User: The target is a rhodanese domain-containing protein.

Target sequence: MTYRRNLLPKHALQRLKENPQALFVDVRSEAEYKFVGYPENSVLIPWTDEPYWEPKPEKFSEAVRKKLESYEDIYETEIILICRSGYRSNEALKCLESEGFKHVSHVASGFEGDLDEDDQRGNLNGWRHDGMPWSQS

Starting minibinder sequence: MSKNKLYILEVTFEDSKGEENSVPVPFVASSAEAAKKKLKRALKSSNRRIIMALIMKKGVPPNRNGELKITGIEKLEEVESDLPDDYDPFD

The predicted pose of the binder on its target:
């Protein structure tokens, strides 16, 4: 499968199955990961979190590098990001690209998906909507 | 045009022991009043789930029937920010 920056949930799952070396990163807050639910086989590296919800790109990229510290060529490693609905994961993607990571994608619709006309998520798209594997604490 | 700020609102609720407890919740807005309106909207939208997740992470559950009873909303902090008005930290 050719590299794509933006993935549908099913295509991201397919990439993860085809490439077990790929790193699947959830960039949501810890509260979301634990209490809303999380995509199975993901690692949590928040792009923003409590108390100020401000992105700290250098801290984020350092945490990614730590997850990859045993890999031979971290910049060639496939990384797939996911957040709630795509905004945070897109920003995190730009951060990693600027540091030389060559194969960064994200699940554009996110874990919960886009808002519908009633301000609810999960009715239009998203990892959970599409029946992808997830768990809850 | 007024510069947006990141407002941290202290949301006070009645916990499962009948006592007041609180969680900080962020909103980008042009004023404290605009931030409070965004909070009231969030409590009626999908972002209620995020607020409940923040409460659960503190280990202090809402009242025993599971209903979130808000008893107060006050500005806790405001932080200078270049973030746009439509920034949602939970997107």
């Amino acid at each position: 499968m050719t590299y794509r920056r933006n993935l549908l949930p099913k295509h991201a799952l397919q990439r993860l199955k085809e490439n077990p070396q790929a790193l699947f990163v959830d960039v949501r807050s810890e509260a979301e990961y634990k209490f809303v639910g999380y995509p199975e086989n993901s690692v949590l590296i928040p792009w923003t979190d409590e108390p100020y919800w401000e992105p700290k790109p250098e801290k984020f990229s350092e945490a990614v590098r730590k997850k990859l510290e045993s890999y031979e060529d971290i910049y060639e490693t496939e990384i797939i990001l996911i957040c709630r609905s795509g905004y945070r994961s897109n920003e995190a993607l730009k951060c990693l690209e600027s540091e030389g990571f060559k194969h960064v994608s994200h699940v554009a619709s996110g874990f919960e998906g886009d808002l519908d006309e009633d301000d609810q998520r999960g009715n239009l798209n998203g990892w959970r909507h599409d029946g992808m594997p997830w768990s809850q604490s | 045009m007024s510069k947006n700020k990141l407002y941290i609102l202290e949301v006070t609720f009645e916990d499962s022991k009948g006592e007041e407890n609180s969680v900080p919740v962020p909103f980008v807005a042009s004023s404290a009043e605009a931030a409070k309106k965004k909070l009231k909207r969030a409590l009626k939208s999908s972002n209620r789930r995020i607020i409940m997740a923040l409460i659960m992470k503190k280990g202090v559950p809402p009242n025993r029937n599971g209903e979130l009873k808000i008893t107060g909303i006050e500005k806790l902090e405001e932080v200078e920010s270049d973030l746009p008005d439509d920034y949602d930290p939970f997107d």

Advisor: All structures and outcomes here are computed predictions, with no measurements behind them.

User: Binder Pro89, in a loop, rests against target Trp53. Where does the P89E mutant stand relative to the starting design in binding the target?

Advisor: Level with it, as predicted, so the starting design remains the incumbent. Glu89 finds no lasting partner, while binder Leu54 picks up target Ala31. The proline's contact appears dispensable.

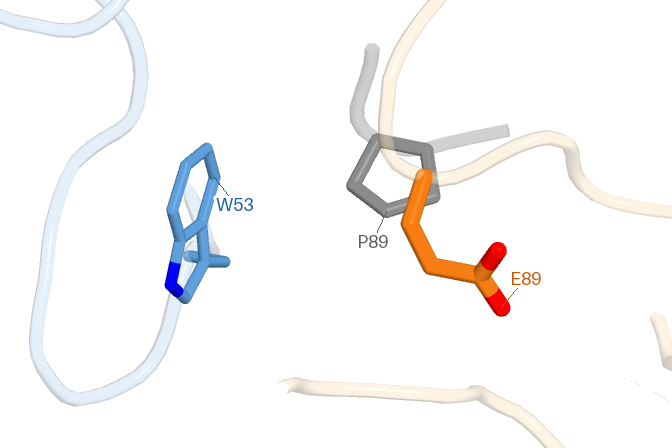
P89E beside target Trp53, with the old side chain in gray, the new one in orange and the target in blue. Only one of the repeated predictions is pictured each time, with dashes for its possible hydrogen bonds; some don't hold up in repeat predictions, and the text doesn't count them.

User: Binder Glu77, on strand 3, lies against target Tyr52 and hydrogen-bonds to it. Would E77D make the binder better?

Advisor: Probably not; predicted binding looks unchanged. Asp77 keeps both interactions, and binder Ile8 also reaches Tyr52. The shorter acid seems to do the same job.

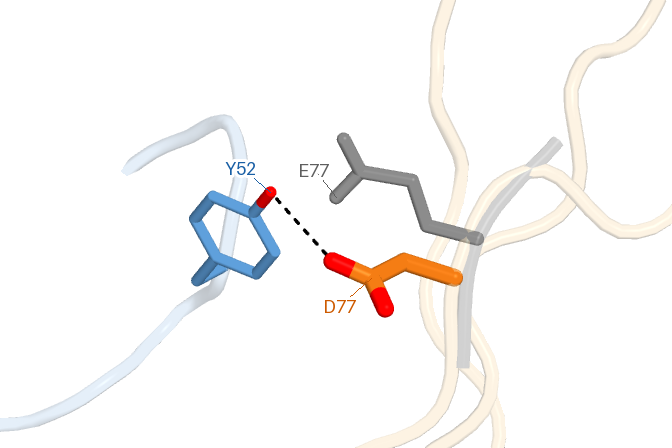
E77D beside target Tyr52.

User: Binder Ile50, in helix 2, sits against target Glu32 and Arg84. I'm tempted to drop I50E from the panel. Would that mean missing a better binder?

Advisor: No, it is predicted to bind about the same. Glu50 keeps both contacts and forms a salt bridge with target Arg84, but lies near the negative charges of target Glu32 and Glu112. Attraction and repulsion may cancel, although nearby hydrogen bonds also rearrange.

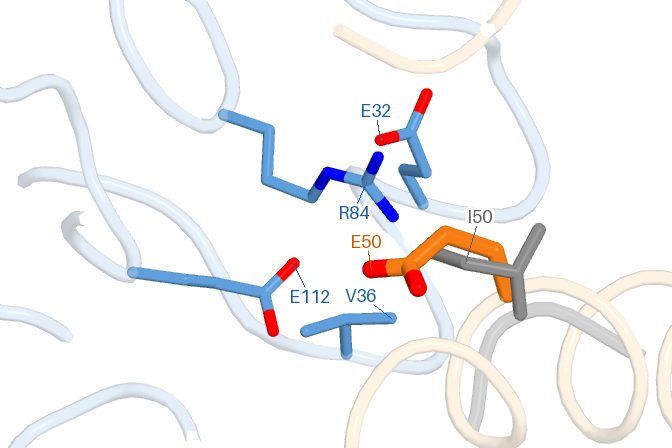
I50E among target Glu32, Val36, Arg84 and Glu112.

User: Binder Pro61 is a loop residue with no consistent target contact. Where does P61D stand relative to the incumbent?

Advisor: Ahead in predicted binding, so it becomes the incumbent. Asp61 does not engage the target either. Elsewhere, the backbone of binder Pro89 gains a hydrogen bond to target Thr48. The benefit may be indirect, and the local contacts do not explain it.

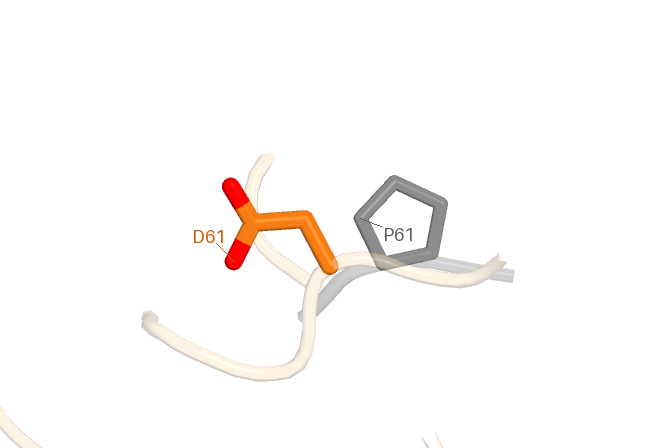
P61D, with no target residue near enough to show.

User: Binder Pro26, on strand 2, leans on target Trp53. Would P26E improve the binder?

Advisor: Probably not; predicted binding looks worse. Glu26 touches target Tyr52 and Trp53 and hydrogen-bonds to the Tyr52 backbone. However, binder Leu54, Tyr87 and Asp91 lose interactions with target Glu50, Tyr87 and Ser85, respectively. Fitting a longer, charged side chain beside these aromatic rings may unsettle the rest of the interface.

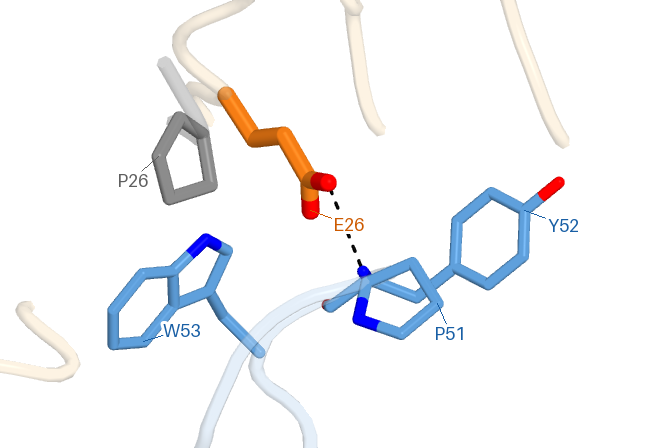
P26E beside target Pro51, Tyr52 and Trp53.

User: Binder Lys57, in helix 2, lies along target Glu30, Ala31 and Phe35, with salt bridges to target Glu30 and Glu50. Would I miss a better binder by skipping K57Y?

Advisor: No, drop it; predicted binding declines. Tyr57 keeps the packing, adds target Lys34 and hydrogen-bonds to Glu30, but both salt bridges go. Neither it nor binder Leu54 now contacts target Glu50. The bulky ring may suit this spot poorly because it leaves that acid without a partner.

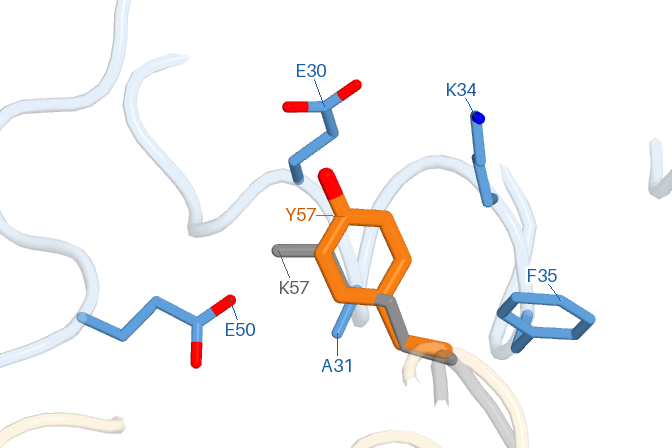
K57Y among target Glu30, Ala31, Lys34, Phe35 and Glu50.

User: Binder Asn47, in helix 2, hydrogen-bonds to target Arg84. How does the N47F mutant compare with the incumbent?

Advisor: It comes out ahead in the predictions, so N47F is carried forward with P61D. Phe47 only grazes Arg84, but binder Lys44 gains a backbone hydrogen bond to target Gln120, binder Ser45 meets target Asp119, and binder Ser46 adds a hydrogen bond to Arg84. Binder Leu6 and Leu54 let go of target Tyr52 and Glu50, respectively. The ring may help by seating its neighbours better.

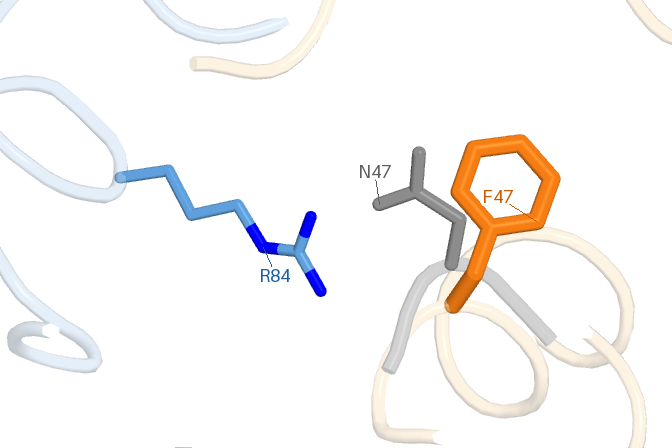
N47F beside target Arg84.

User: Binder Leu54, in helix 2, nestles against target Trp53. Would L54R make the binder better?

Advisor: Probably not; it looks far worse in the predictions. Arg54 still touches Trp53 and forms a salt bridge with target Glu50, while binder Ser81 and Leu83 reach target Glu54. Yet binder Lys44 loses its bond to target Gln120, and binder Tyr87 leaves target Thr48. A long, charged side chain may shift the binder at a cost the salt bridge cannot repay.

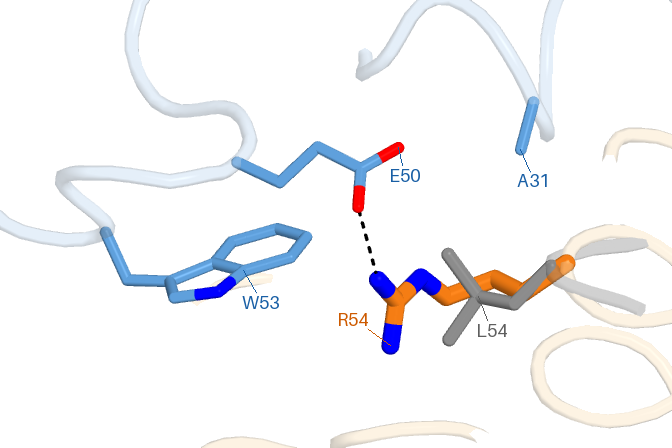
L54R among target Ala31, Glu50 and Trp53.

User: Binder Phe47 just brushes target Arg84. If I leave out F47L, am I missing a better binder?

Advisor: No, leave it out; predicted binding falls sharply. Leu47 brushes Arg84 too, but binder Tyr87 and Phe90 lose contact with target Thr48 and Glu32, respectively. Hydrophobicity alone seems insufficient here. The flat ring's shape may matter, though the direct contacts do not show why.

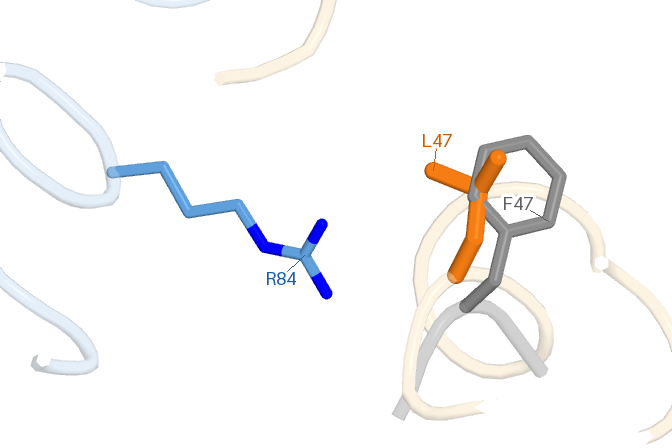
F47L beside target Arg84.

User: Binder Leu83, in a loop, makes glancing contact with target Glu54. Where does L83K stand against the incumbent?

Advisor: Ahead in predicted binding, making N47F/P61D/L83K the incumbent. Lys83 only skims target Glu91, but binder Glu77 regains its hydrogen bond to target Tyr52, and binder Val79 settles back against that ring. A positive charge may suit this acidic neighbourhood and help position strand 3.

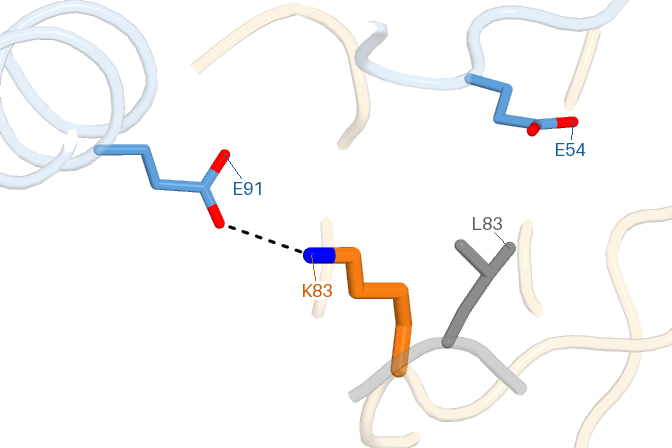
L83K with target Glu54 and Glu91.

User: Binder Leu54 still rests on target Trp53. Would L54F be an improvement?

Advisor: Probably not; modelled binding looks far worse. Phe54 keeps Trp53 and adds target Ala31, so the contacts alone do not explain the drop. Since arginine also fares badly, this site may have little room for anything larger than leucine.

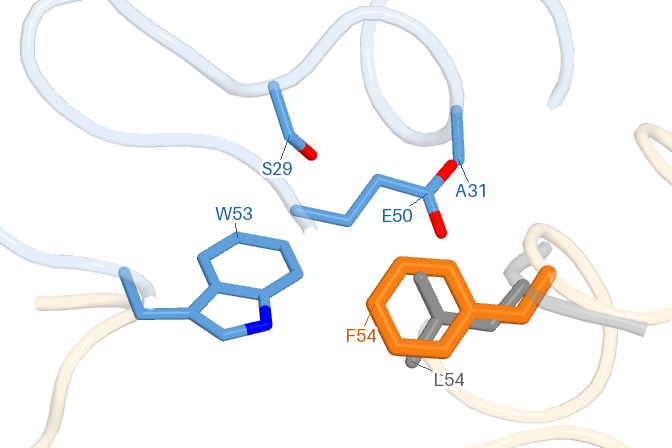
L54F among target Ser29, Ala31, Glu50 and Trp53.

User: Binder Phe47 has only its faint contact with target Arg84. I'm tempted to drop F47Y. Would that cost me a better binder?

Advisor: No, it is expected to bind about the same, so Phe47 stays. Tyr47 touches Arg84 just as lightly. Binder Phe90 gains target Glu32, while binder Asp91 loses a backbone hydrogen bond with target Arg88. With both rings outperforming asparagine and leucine, the position appears to favor an aromatic residue.

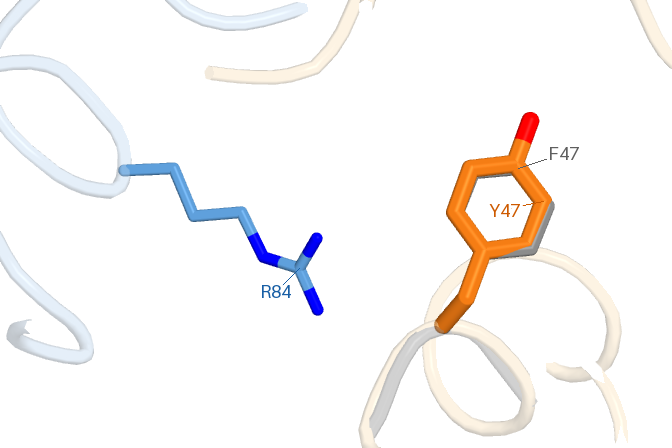
F47Y beside target Arg84.

User: Binder Ser46, at the start of helix 2, hydrogen-bonds with target Arg84, Asp119 and Arg121 and lies against target Gln120 and Arg121. Where does the S46E mutant stand?

Advisor: Level with the incumbent in the predictions. Glu46 forms salt bridges with both arginines and touches target Leu115, but sits near the like charge of target Glu112. Binder Lys44 and Ser45 also lose their hold on target Gln120 and Asp119. The new charge pairs seem only to offset what is given up.

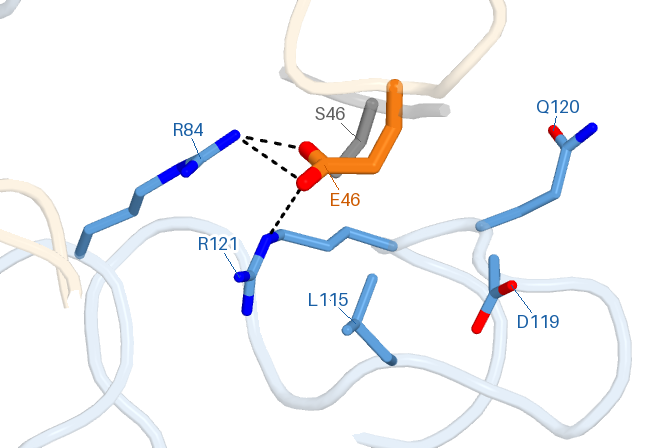
S46E among target Arg84, Leu115, Asp119, Gln120 and Arg121.

User: Binder Lys57 still pairs with target Glu30 and Glu50 while lying across target Ala31 and Phe35. Would K57H make the binder better?

Advisor: Probably not; computed binding looks unchanged. His57 keeps the packing and replaces the salt bridges with a hydrogen bond to Glu50. Set beside tyrosine, this suggests that a polar link to Glu50 matters more than a full positive charge.

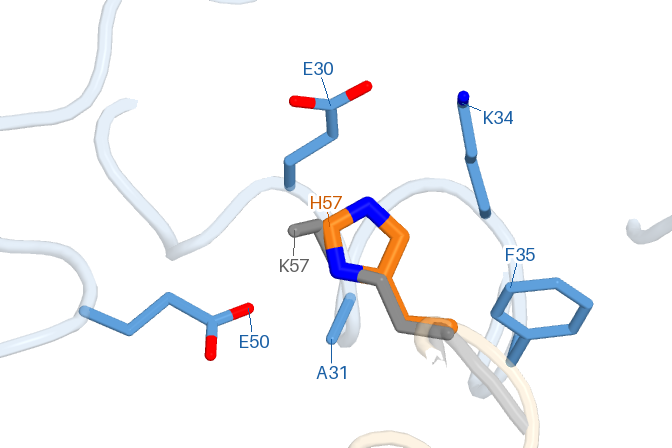
K57H among target Glu30, Ala31, Lys34, Phe35 and Glu50.

User: Binder Phe90, in the terminal loop, presses on target Trp53, and its backbone hydrogen-bonds to target Arg88. Would dropping F90V mean missing a better binder?

Advisor: No, drop it; binding is predicted to weaken. Val90 keeps both interactions, and binder Leu54 and Pro89 gain contacts, but binder Asp91 loses its backbone bond with Arg88. The small, branched valine probably covers the tryptophan less well and may alter how the tail lies.

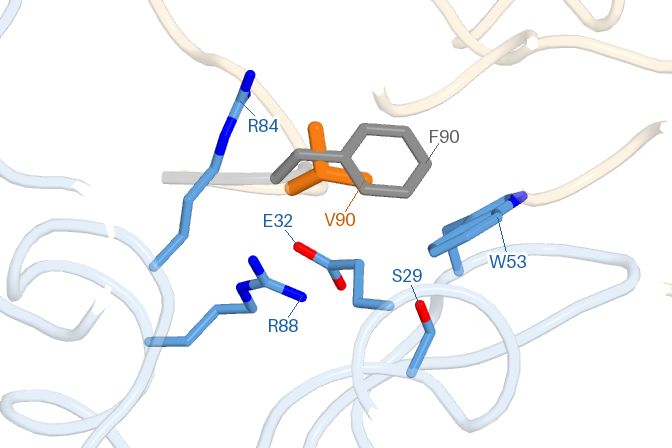
F90V among target Ser29, Glu32, Trp53, Arg84 and Arg88.

User: Binder Lys83 scarcely reaches target Glu91. Where does K83A stand relative to the incumbent?

Advisor: Behind it in predicted binding. Ala83 has no stable target contact, and although binder Leu6 gains target Trp53, the Glu77 hydrogen bond and Val79 contact from the binder to target Tyr52 disappear. These are the interactions that return with L83K, which supports an indirect role for lysine in placing strand 3.

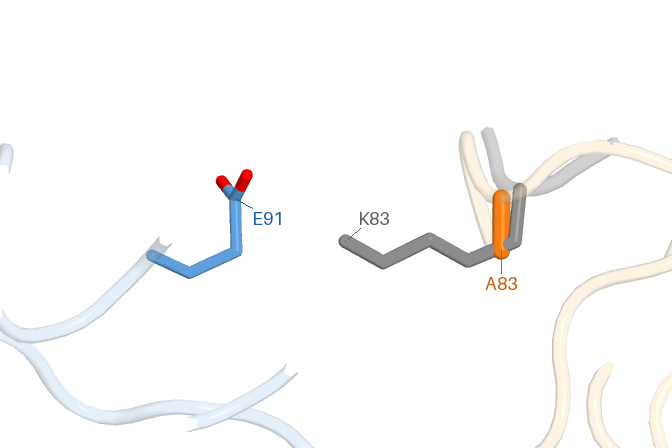
K83A with target Glu91.

User: Binder Glu77 holds target Tyr52 through packing and a hydrogen bond. Would E77H improve the binder?

Advisor: Probably not; the prediction is far worse. His77 touches Tyr52 without the hydrogen bond. Binder Leu6 and Ile8 meet target Trp53 and binder Val79 meets target Glu54, while binder residues 44 to 46 lose contacts with target Asp119 and Gln120. Since aspartate is tolerated, a carboxylate bonded to the tyrosine may help keep the whole binder aligned.

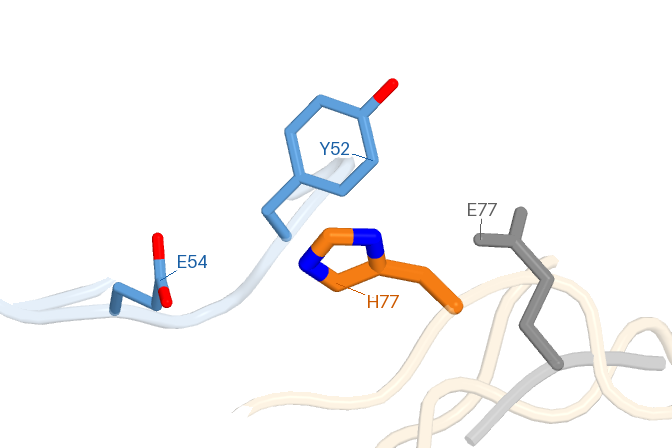
E77H beside target Tyr52 and Glu54.

User: Which design is best overall?

Advisor: The N47F/P61D/L83K mutant, which is predicted to bind far better than the start and has a confidently modelled interface.

Final sequence: MSKNKLYILEVTFEDSKGEENSVPVPFVASSAEAAKKKLKRALKSSFRRIIMALIMKKGVDPNRNGELKITGIEKLEEVESDKPDDYDPFD

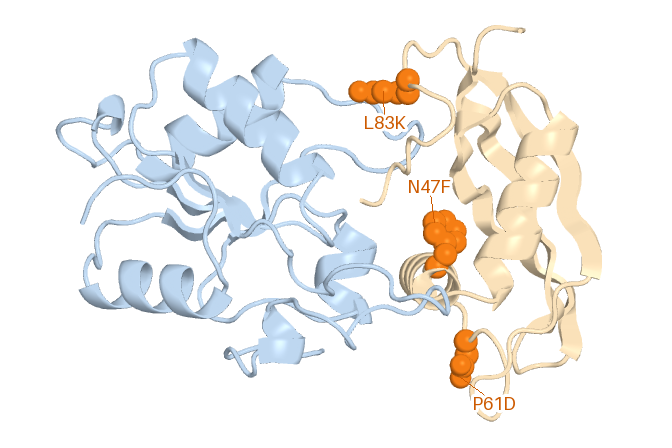
The final complex, with the target in pale blue, the binder in pale orange and the N47F/P61D/L83K side chains as orange spheres.

User: What does this target want from a binder?

Advisor: The predictions favor well-fitted nonpolar side chains around target Trp53: proline at binder position 26, leucine at 54 and phenylalanine at 90. Beside them, target Tyr52 is best met by an acid at binder position 77, supported by Val79.

Along binder helix 2, they favor lysine or histidine at 57, which can cover target Ala31 and Phe35 while bonding to target Glu50. Binder Ser46 and Ile50 engage the region around target Arg84, where mixed charges may explain why glutamate brings no gain. Binder Asp91 ties the tail to target residues 85 to 88 and Arg121, though no edit tests it.

The predicted gains come from binder positions with little or no direct contact: an aromatic ring at 47, aspartate at 61 and lysine at 83. The predictions argue against arginine or phenylalanine at 54, leucine at 47 and histidine at 77 most strongly, and also against glutamate at 26, tyrosine at 57, alanine at 83 and valine at 90. Overall, they favor preserving the fit across the whole interface over adding a local salt bridge or a bigger side chain at its expense.